Antibody variants against a YlxP-like protein

The antibody Fv covers a patch of the YlxP-like protein where a helix runs into a loop, with further loops and a second helix alongside. This surface mixes prolines and other nonpolar groups with acidic and basic side chains.

Target sequence: MFTGTVVFDLLLPGDSRSLKAKRSYVRPIVAALRRVEVSAAEVGALDLHGRAEIGVAVVAATAAHVREVLDSCERLVATRPEVELLSVRRRLHGADD

Starting antibody: VH: QVQLQESGPGLVKPSETLSLTCTVSGFSLSGKKWHWVRQAPGKGLEWLGVITAKGYTVYNTPFTSRLTISVDTSKNQFSLKLSSVTAADTAVYYCARSFDGEIGHWGQGTLVTVSS VL: EIVLTQSPDFQSVTPKEKVTITCRASQSVDKLLHWYQQKPDQSPKLLIKHASTLLSGIPSRFSGSGSGTDFTLTINSLEAEDAATYYCQQYYSSLETFGQGTKLEIK

Computed backbone of the complex, before any changes:
Amino acid sequence: MFTGTVVFDLLLPGDSRSLKAKRSYVRPIVAALRRVEVSAAEVGALDLHGRAEIGVAVVAATAAHVREVLDSCERLVATRPEVELLSVRRRLHGADD
Amino acid sequence: QVQLQESGPGLVKPSETLSLTCTVSGFSLSGKKWHWVRQAPGKGLEWLGVITAKGYTVYNTPFTSRLTISVDTSKNQFSLKLSSVTAADTAVYYCARSFDGEIGHWGQGTLVTVSS
Amino acid sequence: EIVLTQSPDFQSVTPKEKVTITCRASQSVDKLLHWYQQKPDQSPKLLIKHASTLLSGIPSRFSGSGSGTDFTLTINSLEAEDAATYYCQQYYSSLETFGQGTKLEIK
Repeated sequence: MFTGTVVFDLLLPGDSRSLKAKRSYVRPIVAALRRVEVSAAEVGALDLHGRAEIGVAVVAATAAHVREVLDSCERLVATRPEVELLSVRRRLHGADD
Repeated sequence: QVQLQESGPGLVKPSETLSLTCTVSGFSLSGKKWHWVRQAPGKGLEWLGVITAKGYTVYNTPFTSRLTISVDTSKNQFSLKLSSVTAADTAVYYCARSFDGEIGHWGQGTLVTVSS
Repeated sequence: EIVLTQSPDFQSVTPKEKVTITCRASQSVDKLLHWYQQKPDQSPKLLIKHASTLLSGIPSRFSGSGSGTDFTLTINSLEAEDAATYYCQQYYSSLETFGQGTKLEIK
């Protein structure tokens, strides 16, 4: 059993000037990720209006499958019209880690 | 000043491949999203797809088997190939840039006619 | 796919009247919806972003409202130059879609 995680660091639109406005940009991205059947949530930069860190976790039988799923999540986030993907931080854990 | 210019053949024969290039001046491709949108004569806007400078793409569902969008960052260009065209693919083709979710910069459009 | 249905398809209007155009989404798009204006033989022009934010340089007679599935574009006191086709567009999905358009003509 392998577990993979990734944190996507996002730059939000220039009109994201309140936490309410930020929620309108982040909520659709988290929803889109959850449709890939992964665990997804905002996990960092919670007090910033112009940034968001979105975390993803997935479990699969092989490291290759974990990487495929994380690649799909990255493609999904990178193509979101409203945000810029600033960084991607991945970790992979085996059954004995 | 960001400027986008479509170029390519204005006439394409049925069953052949429609090929267009968008040349971007005044701005780098990175950090933005690059779209193709078309409009058949007398009809509405139809979104075809988007590409990032790193080559990530999304295609509109009817076009997933026929459409390829590609990018050449060294030439500051992105391209469209639509295979197996028919008369239904006759349209004005626009390239466009989006930033912050806003498709705010459009090329002037180029008419492509599919005809024998 | 998120389908956007505009109403009406066509409207003939008198100058200085109030005009309302609607856009209905097949599922919620939150506020991730834009409005564009397109005049004949021109590229589309963005008017309103994020359901209700008017772009710089756009006359204040234009306004937008709504969230979820029901959105409106309003022109308060129509002017002759506003004769155009208007499109809504959602960007809630990376697979973006446009409404079919609403054509406004001057009576």

HC and LC mark heavy- and light-chain residues, numbered sequentially along each chain; residues without either label belong to the target. Every structure here is predicted, and every outcome is computed from the modelled interface rather than measured. Each trial makes one mutation in the running best and is compared with it, and only a mutation that ranks better is carried forward.

1. What does HC Y56F do in CDR-H2? Prediction: It ranks far worse. The tyrosine rests against R75 and A78 on the target helix, whereas the variant cannot be placed reliably on the target. Only a hydroxyl is removed, which suggests that it matters, although the starting contacts do not show why.

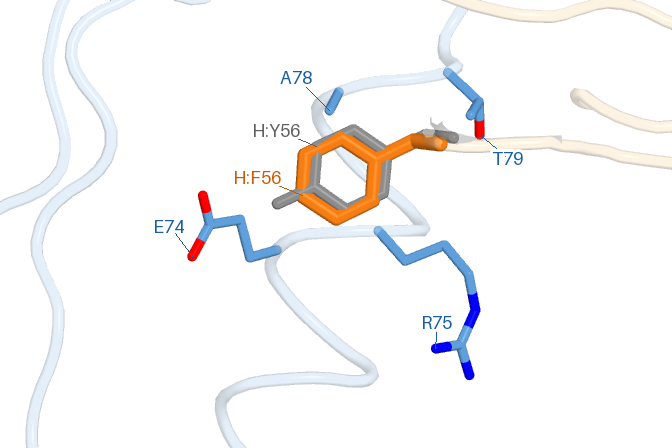
HC Y56F, with the old side chain in gray, the new one in orange and target E74, R75, A78 and T79 in blue. Dashes in these pictures mark polar contacts in a single prediction; the text counts only contacts that most of the models share.

2. How does HC G101F fare in CDR-H3? Prediction: Computed binding goes down sharply. The glycine forms a backbone-to-backbone hydrogen bond with P81, and with phenylalanine the complex becomes uncertain. Such a close approach probably leaves no room for a ring.

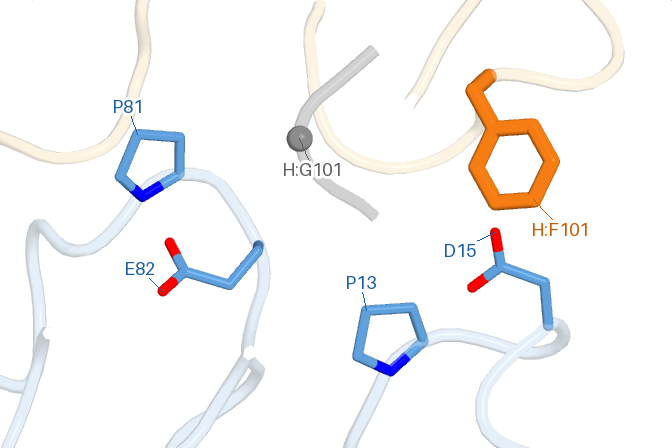
HC G101F with target P13, D15, P81 and E82.

3. What follows from LC H50M in CDR-L2? Prediction: The rank is about the same. Methionine keeps the histidine's contact with Y25 but loses its hydrogen bond to S24, and LC L32 parts from P28. Those lost contacts appear dispensable here.

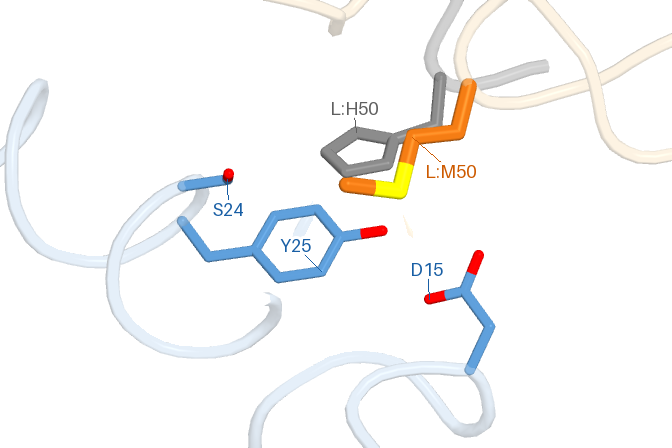
LC H50M with target D15, S24 and Y25.

4. What happens with LC L32K in CDR-L1? Prediction: It ranks better and becomes the running best. Leucine lies against Y25 and P28; lysine instead reaches E82 and forms a salt bridge. This charge pairing seems to outweigh losses elsewhere: the LC D30 salt bridge to R27, and hydrogen bonds from LC H50 to S24 and HC D100 to the G14 backbone. HC Y56 also gains contact with E74.

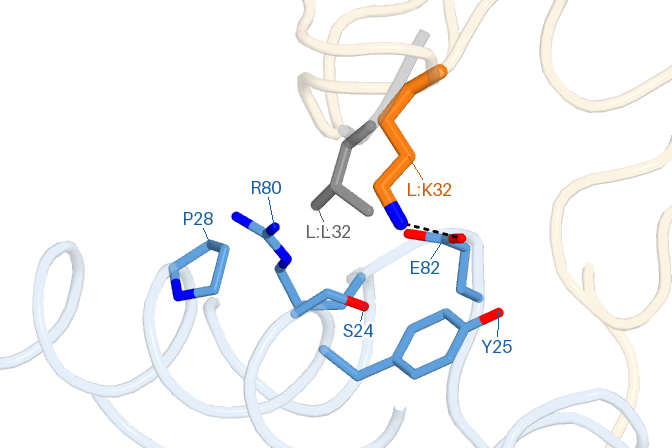
LC L32K with target S24, Y25, P28, R80 and E82.

5. How does LC S94L in CDR-L3 compare? Prediction: Predicted binding is much weaker. Serine sits against T79 and hydrogen-bonds to its backbone. Leucine meets R80 instead, and LC K32 loses its packing against E82. A small polar group probably suits this helix end better, since a hydrocarbon side chain cannot replace the bond.

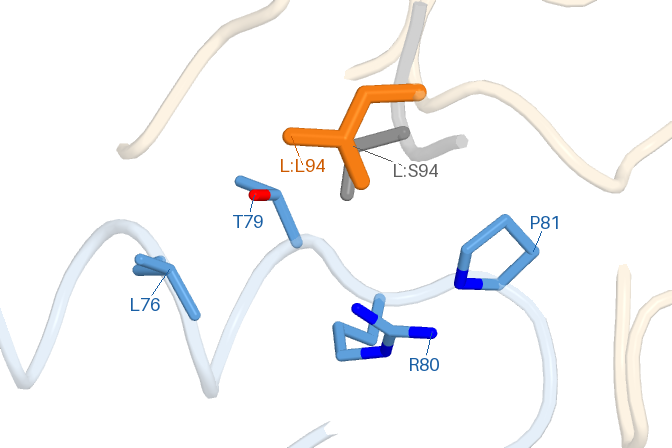
LC S94L with target L76, T79, R80 and P81.

6. What about the neighbouring mutation, LC S93K? Prediction: It ranks far worse. Both serine and lysine only graze P81. Elsewhere, LC K32 shifts its packing from E82 to Y25, and hydrogen bonds form to G14 and D15. These changes do not clearly explain so large a drop.

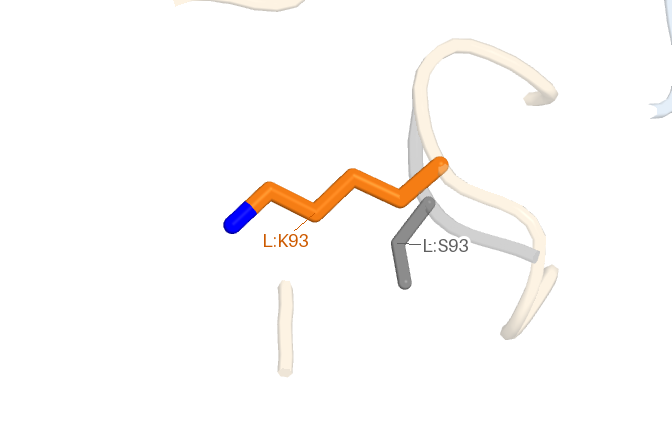
Close-up of LC S93K.

7. What does HC T52N do in CDR-H2? Prediction: It is predicted to weaken binding. Threonine lightly brushes A78 and T79, while asparagine brushes only A78, and LC Y91 loses contact with P81. The fit may be disturbed, but such faint direct contacts explain little.

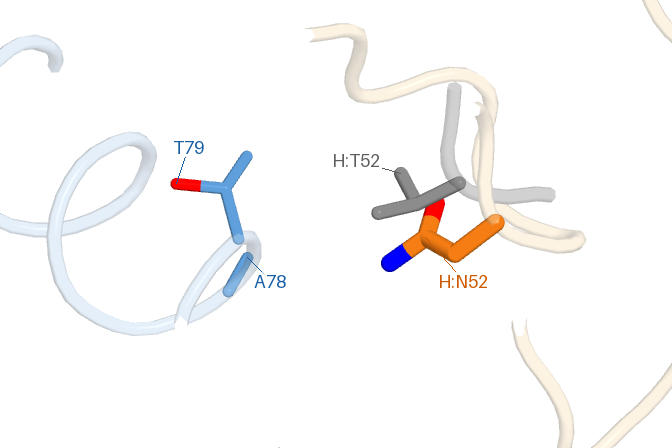
HC T52N with target A78 and T79.

8. How does HC Y56E fare in the same loop? Prediction: Computed binding goes down. In the running best, the tyrosine hydrogen-bonds to E74 and lies along E74, R75 and A78. Glutamate keeps the A78 contact but brings a negative charge near E74. Repulsion and the missing ring likely outweigh new CDR-L3 contacts with P28 and R80.

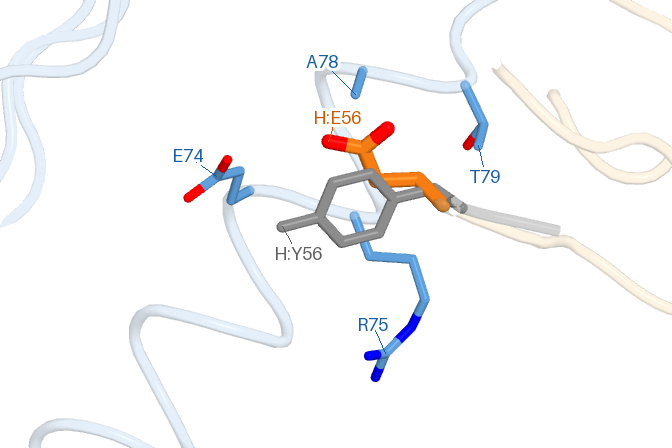
HC Y56E with target E74, R75, A78 and T79.

9. What is the effect of LC Y91K in CDR-L3? Prediction: The variant ranks far worse. Tyrosine covers P81 and E82, and with lysine no dependable binding arrangement emerges. Lost nonpolar packing may contribute, but the uncertain structure leaves the cause open.

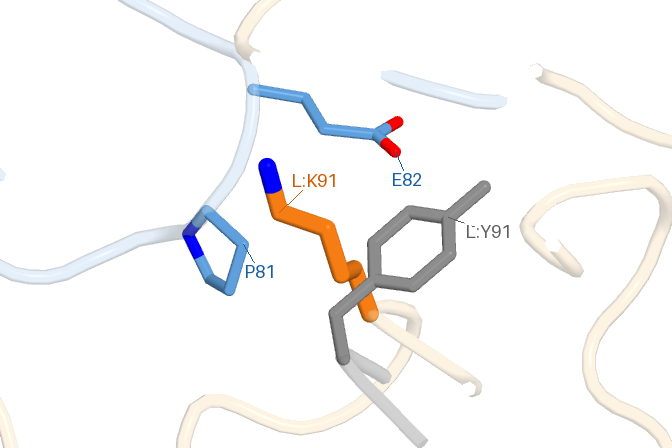
LC Y91K with target P81 and E82.

10. What is the effect of LC Y91L? Prediction: It is predicted to strengthen binding and joins LC L32K in the running best. Leucine keeps the P81 contact and gives up E82; its compact, nonpolar shape plausibly suits the proline ring. Around it, LC K32 gains a hydrogen bond to the S24 backbone, LC K49 a salt bridge to D15, and LC H50 contact with Y25.

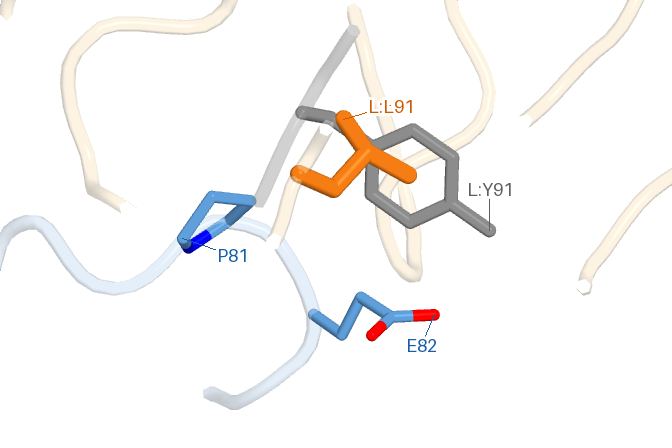
LC Y91L with target P81 and E82.

11. What happens with HC K33L in CDR-H1? Prediction: Predicted binding is far weaker. Lysine runs along T79, R80 and P81 and hydrogen-bonds to the backbone of R80 and V83. The leucine variant has no trustworthy placement, probably because its shorter side chain lacks the amino group that holds this target loop.

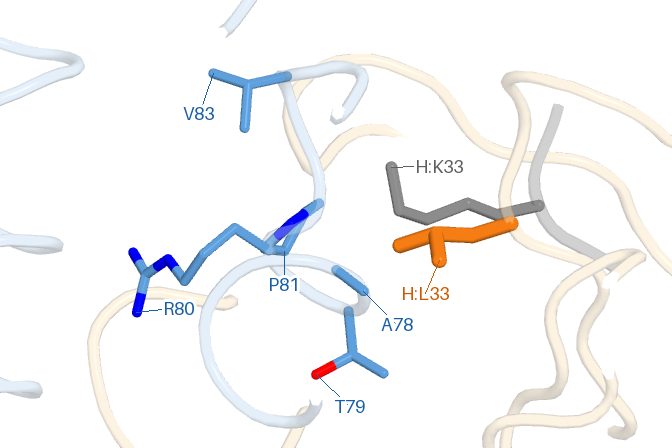
HC K33L with target A78, T79, R80, P81 and V83.

12. How does HC D100L in CDR-H3 compare? Prediction: Computed binding goes up, and the mutation is carried forward. Aspartate contacts only P13, whereas leucine nestles among L11, L12, P13, V83 and E84, its backbone hydrogen-bonding to E84. This largely nonpolar patch likely prefers a hydrocarbon to a charge. Salt bridges form from HC K33 to E84 and HC K54 to E74, and HC F99 meets L11, although the LC contacts gained in trial 10 are lost.

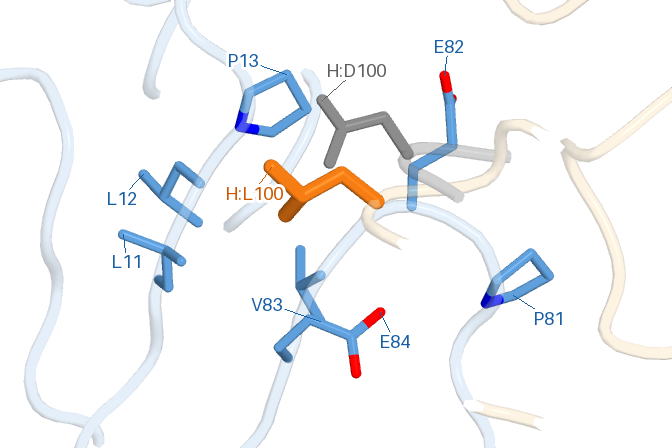
HC D100L with target L11, L12, P13, V83 and E84.

13. What about the adjacent mutation, HC F99Y? Prediction: Predicted binding is essentially unchanged. Phenylalanine touches L11 and E84, and tyrosine keeps only E84. This position's contact with L11 therefore seems to matter little.

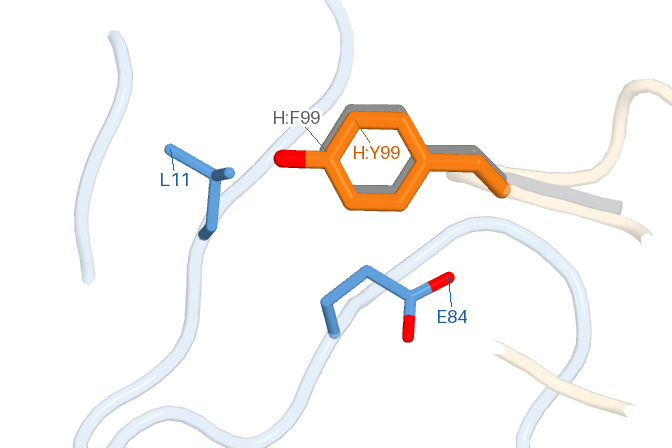
HC F99Y with target L11 and E84.

14. What does LC H34N do in CDR-L1? Prediction: It ranks about level with the running best. Histidine just reaches E82, while asparagine makes no consistent target contact. The LC H50 hydrogen bond to E82 also disappears, at little apparent cost.

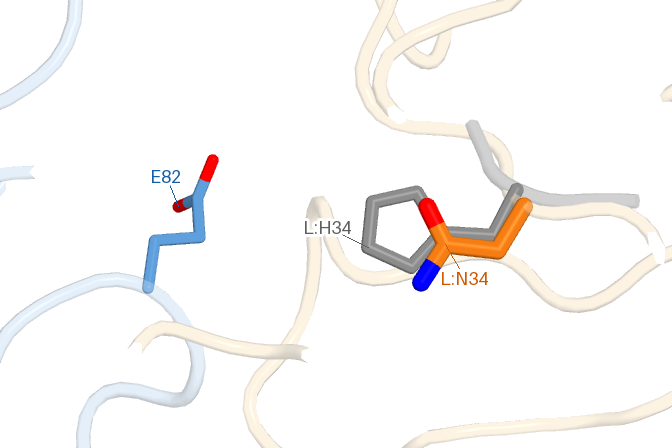
LC H34N with target E82.

15. How does HC L100Y fare in CDR-H3? Prediction: It ranks worse. Tyrosine contacts P13, E82, V83 and E84 and hydrogen-bonds to E84, but gives up the leucine's hold on L11 and L12. Despite some gains elsewhere, HC K33 loses its salt bridge to E84, and HC F99 leaves L11 and E84. The larger, flat ring probably fits this patch less well.

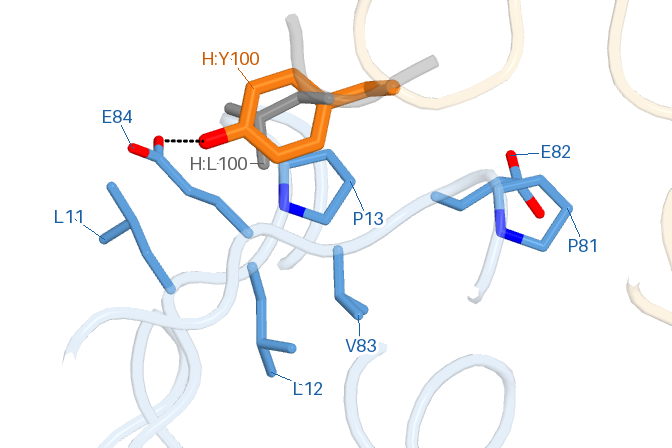
HC L100Y with target L11, L12, P13, E82, V83 and E84.

16. What follows from LC L91R in CDR-L3? Prediction: Computed binding stays about the same. Leucine now touches both P81 and E82, and arginine keeps only E82. LC K32 loses its salt bridge and LC E96 its P81 contact, but new hydrogen bonds, from LC H34 to E82 and LC K32 to the S24 backbone, may compensate. Positive charge alone thus seems unlikely to explain trial 9.

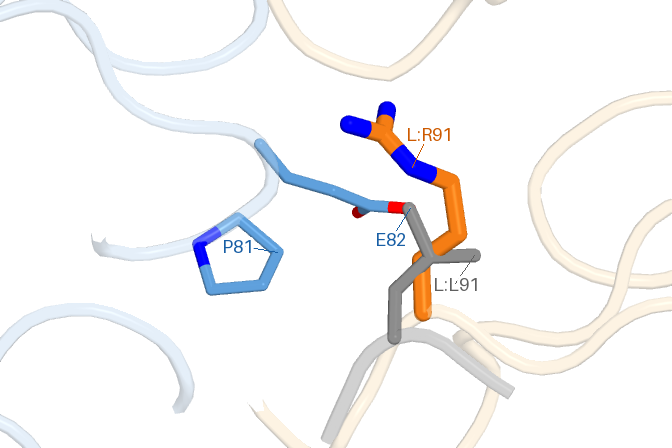
LC L91R with target P81 and E82.

The overall best design comes from trial 12 and carries LC L32K, LC Y91L and HC D100L. It ranks far better than the start, and its interface is predicted with confidence.

Final antibody: VH: QVQLQESGPGLVKPSETLSLTCTVSGFSLSGKKWHWVRQAPGKGLEWLGVITAKGYTVYNTPFTSRLTISVDTSKNQFSLKLSSVTAADTAVYYCARSFLGEIGHWGQGTLVTVSS VL: EIVLTQSPDFQSVTPKEKVTITCRASQSVDKKLHWYQQKPDQSPKLLIKHASTLLSGIPSRFSGSGSGTDFTLTINSLEAEDAATYYCQQLYSSLETFGQGTKLEIK

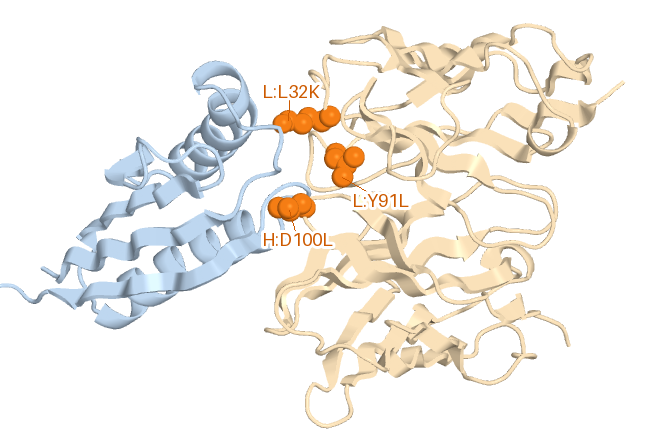
The whole final complex, with the target in pale blue, the antibody in pale orange and the side chains that differ from the start as orange spheres.

The predictions favor a binder that grips the target from T79 to E84 and extends onto the surfaces beside it. Hydrogen bonds to the target backbone appear central, supplied by lysine at HC 33, glycine at HC 101 and, where tested, serine at LC 94. Leucine is favored at HC 100, against L11, L12, P13 and V83, and at LC 91, against P81. The acidic residues are best met by lysine at LC 32, pairing with E82, and tyrosine at HC 56, which hydrogen-bonds to E74 and lies along the helix.

The predictions argue against bulky replacements at HC 101 and LC 94, leucine at HC 33, phenylalanine or glutamate at HC 56, and aspartate or tyrosine at HC 100. For less clear reasons, they also disfavor asparagine at HC 52 and lysine at LC 91 or LC 93. Arginine at LC 91 is tolerated without gain, as are the replacements tried at LC 34, LC 50 and HC 99.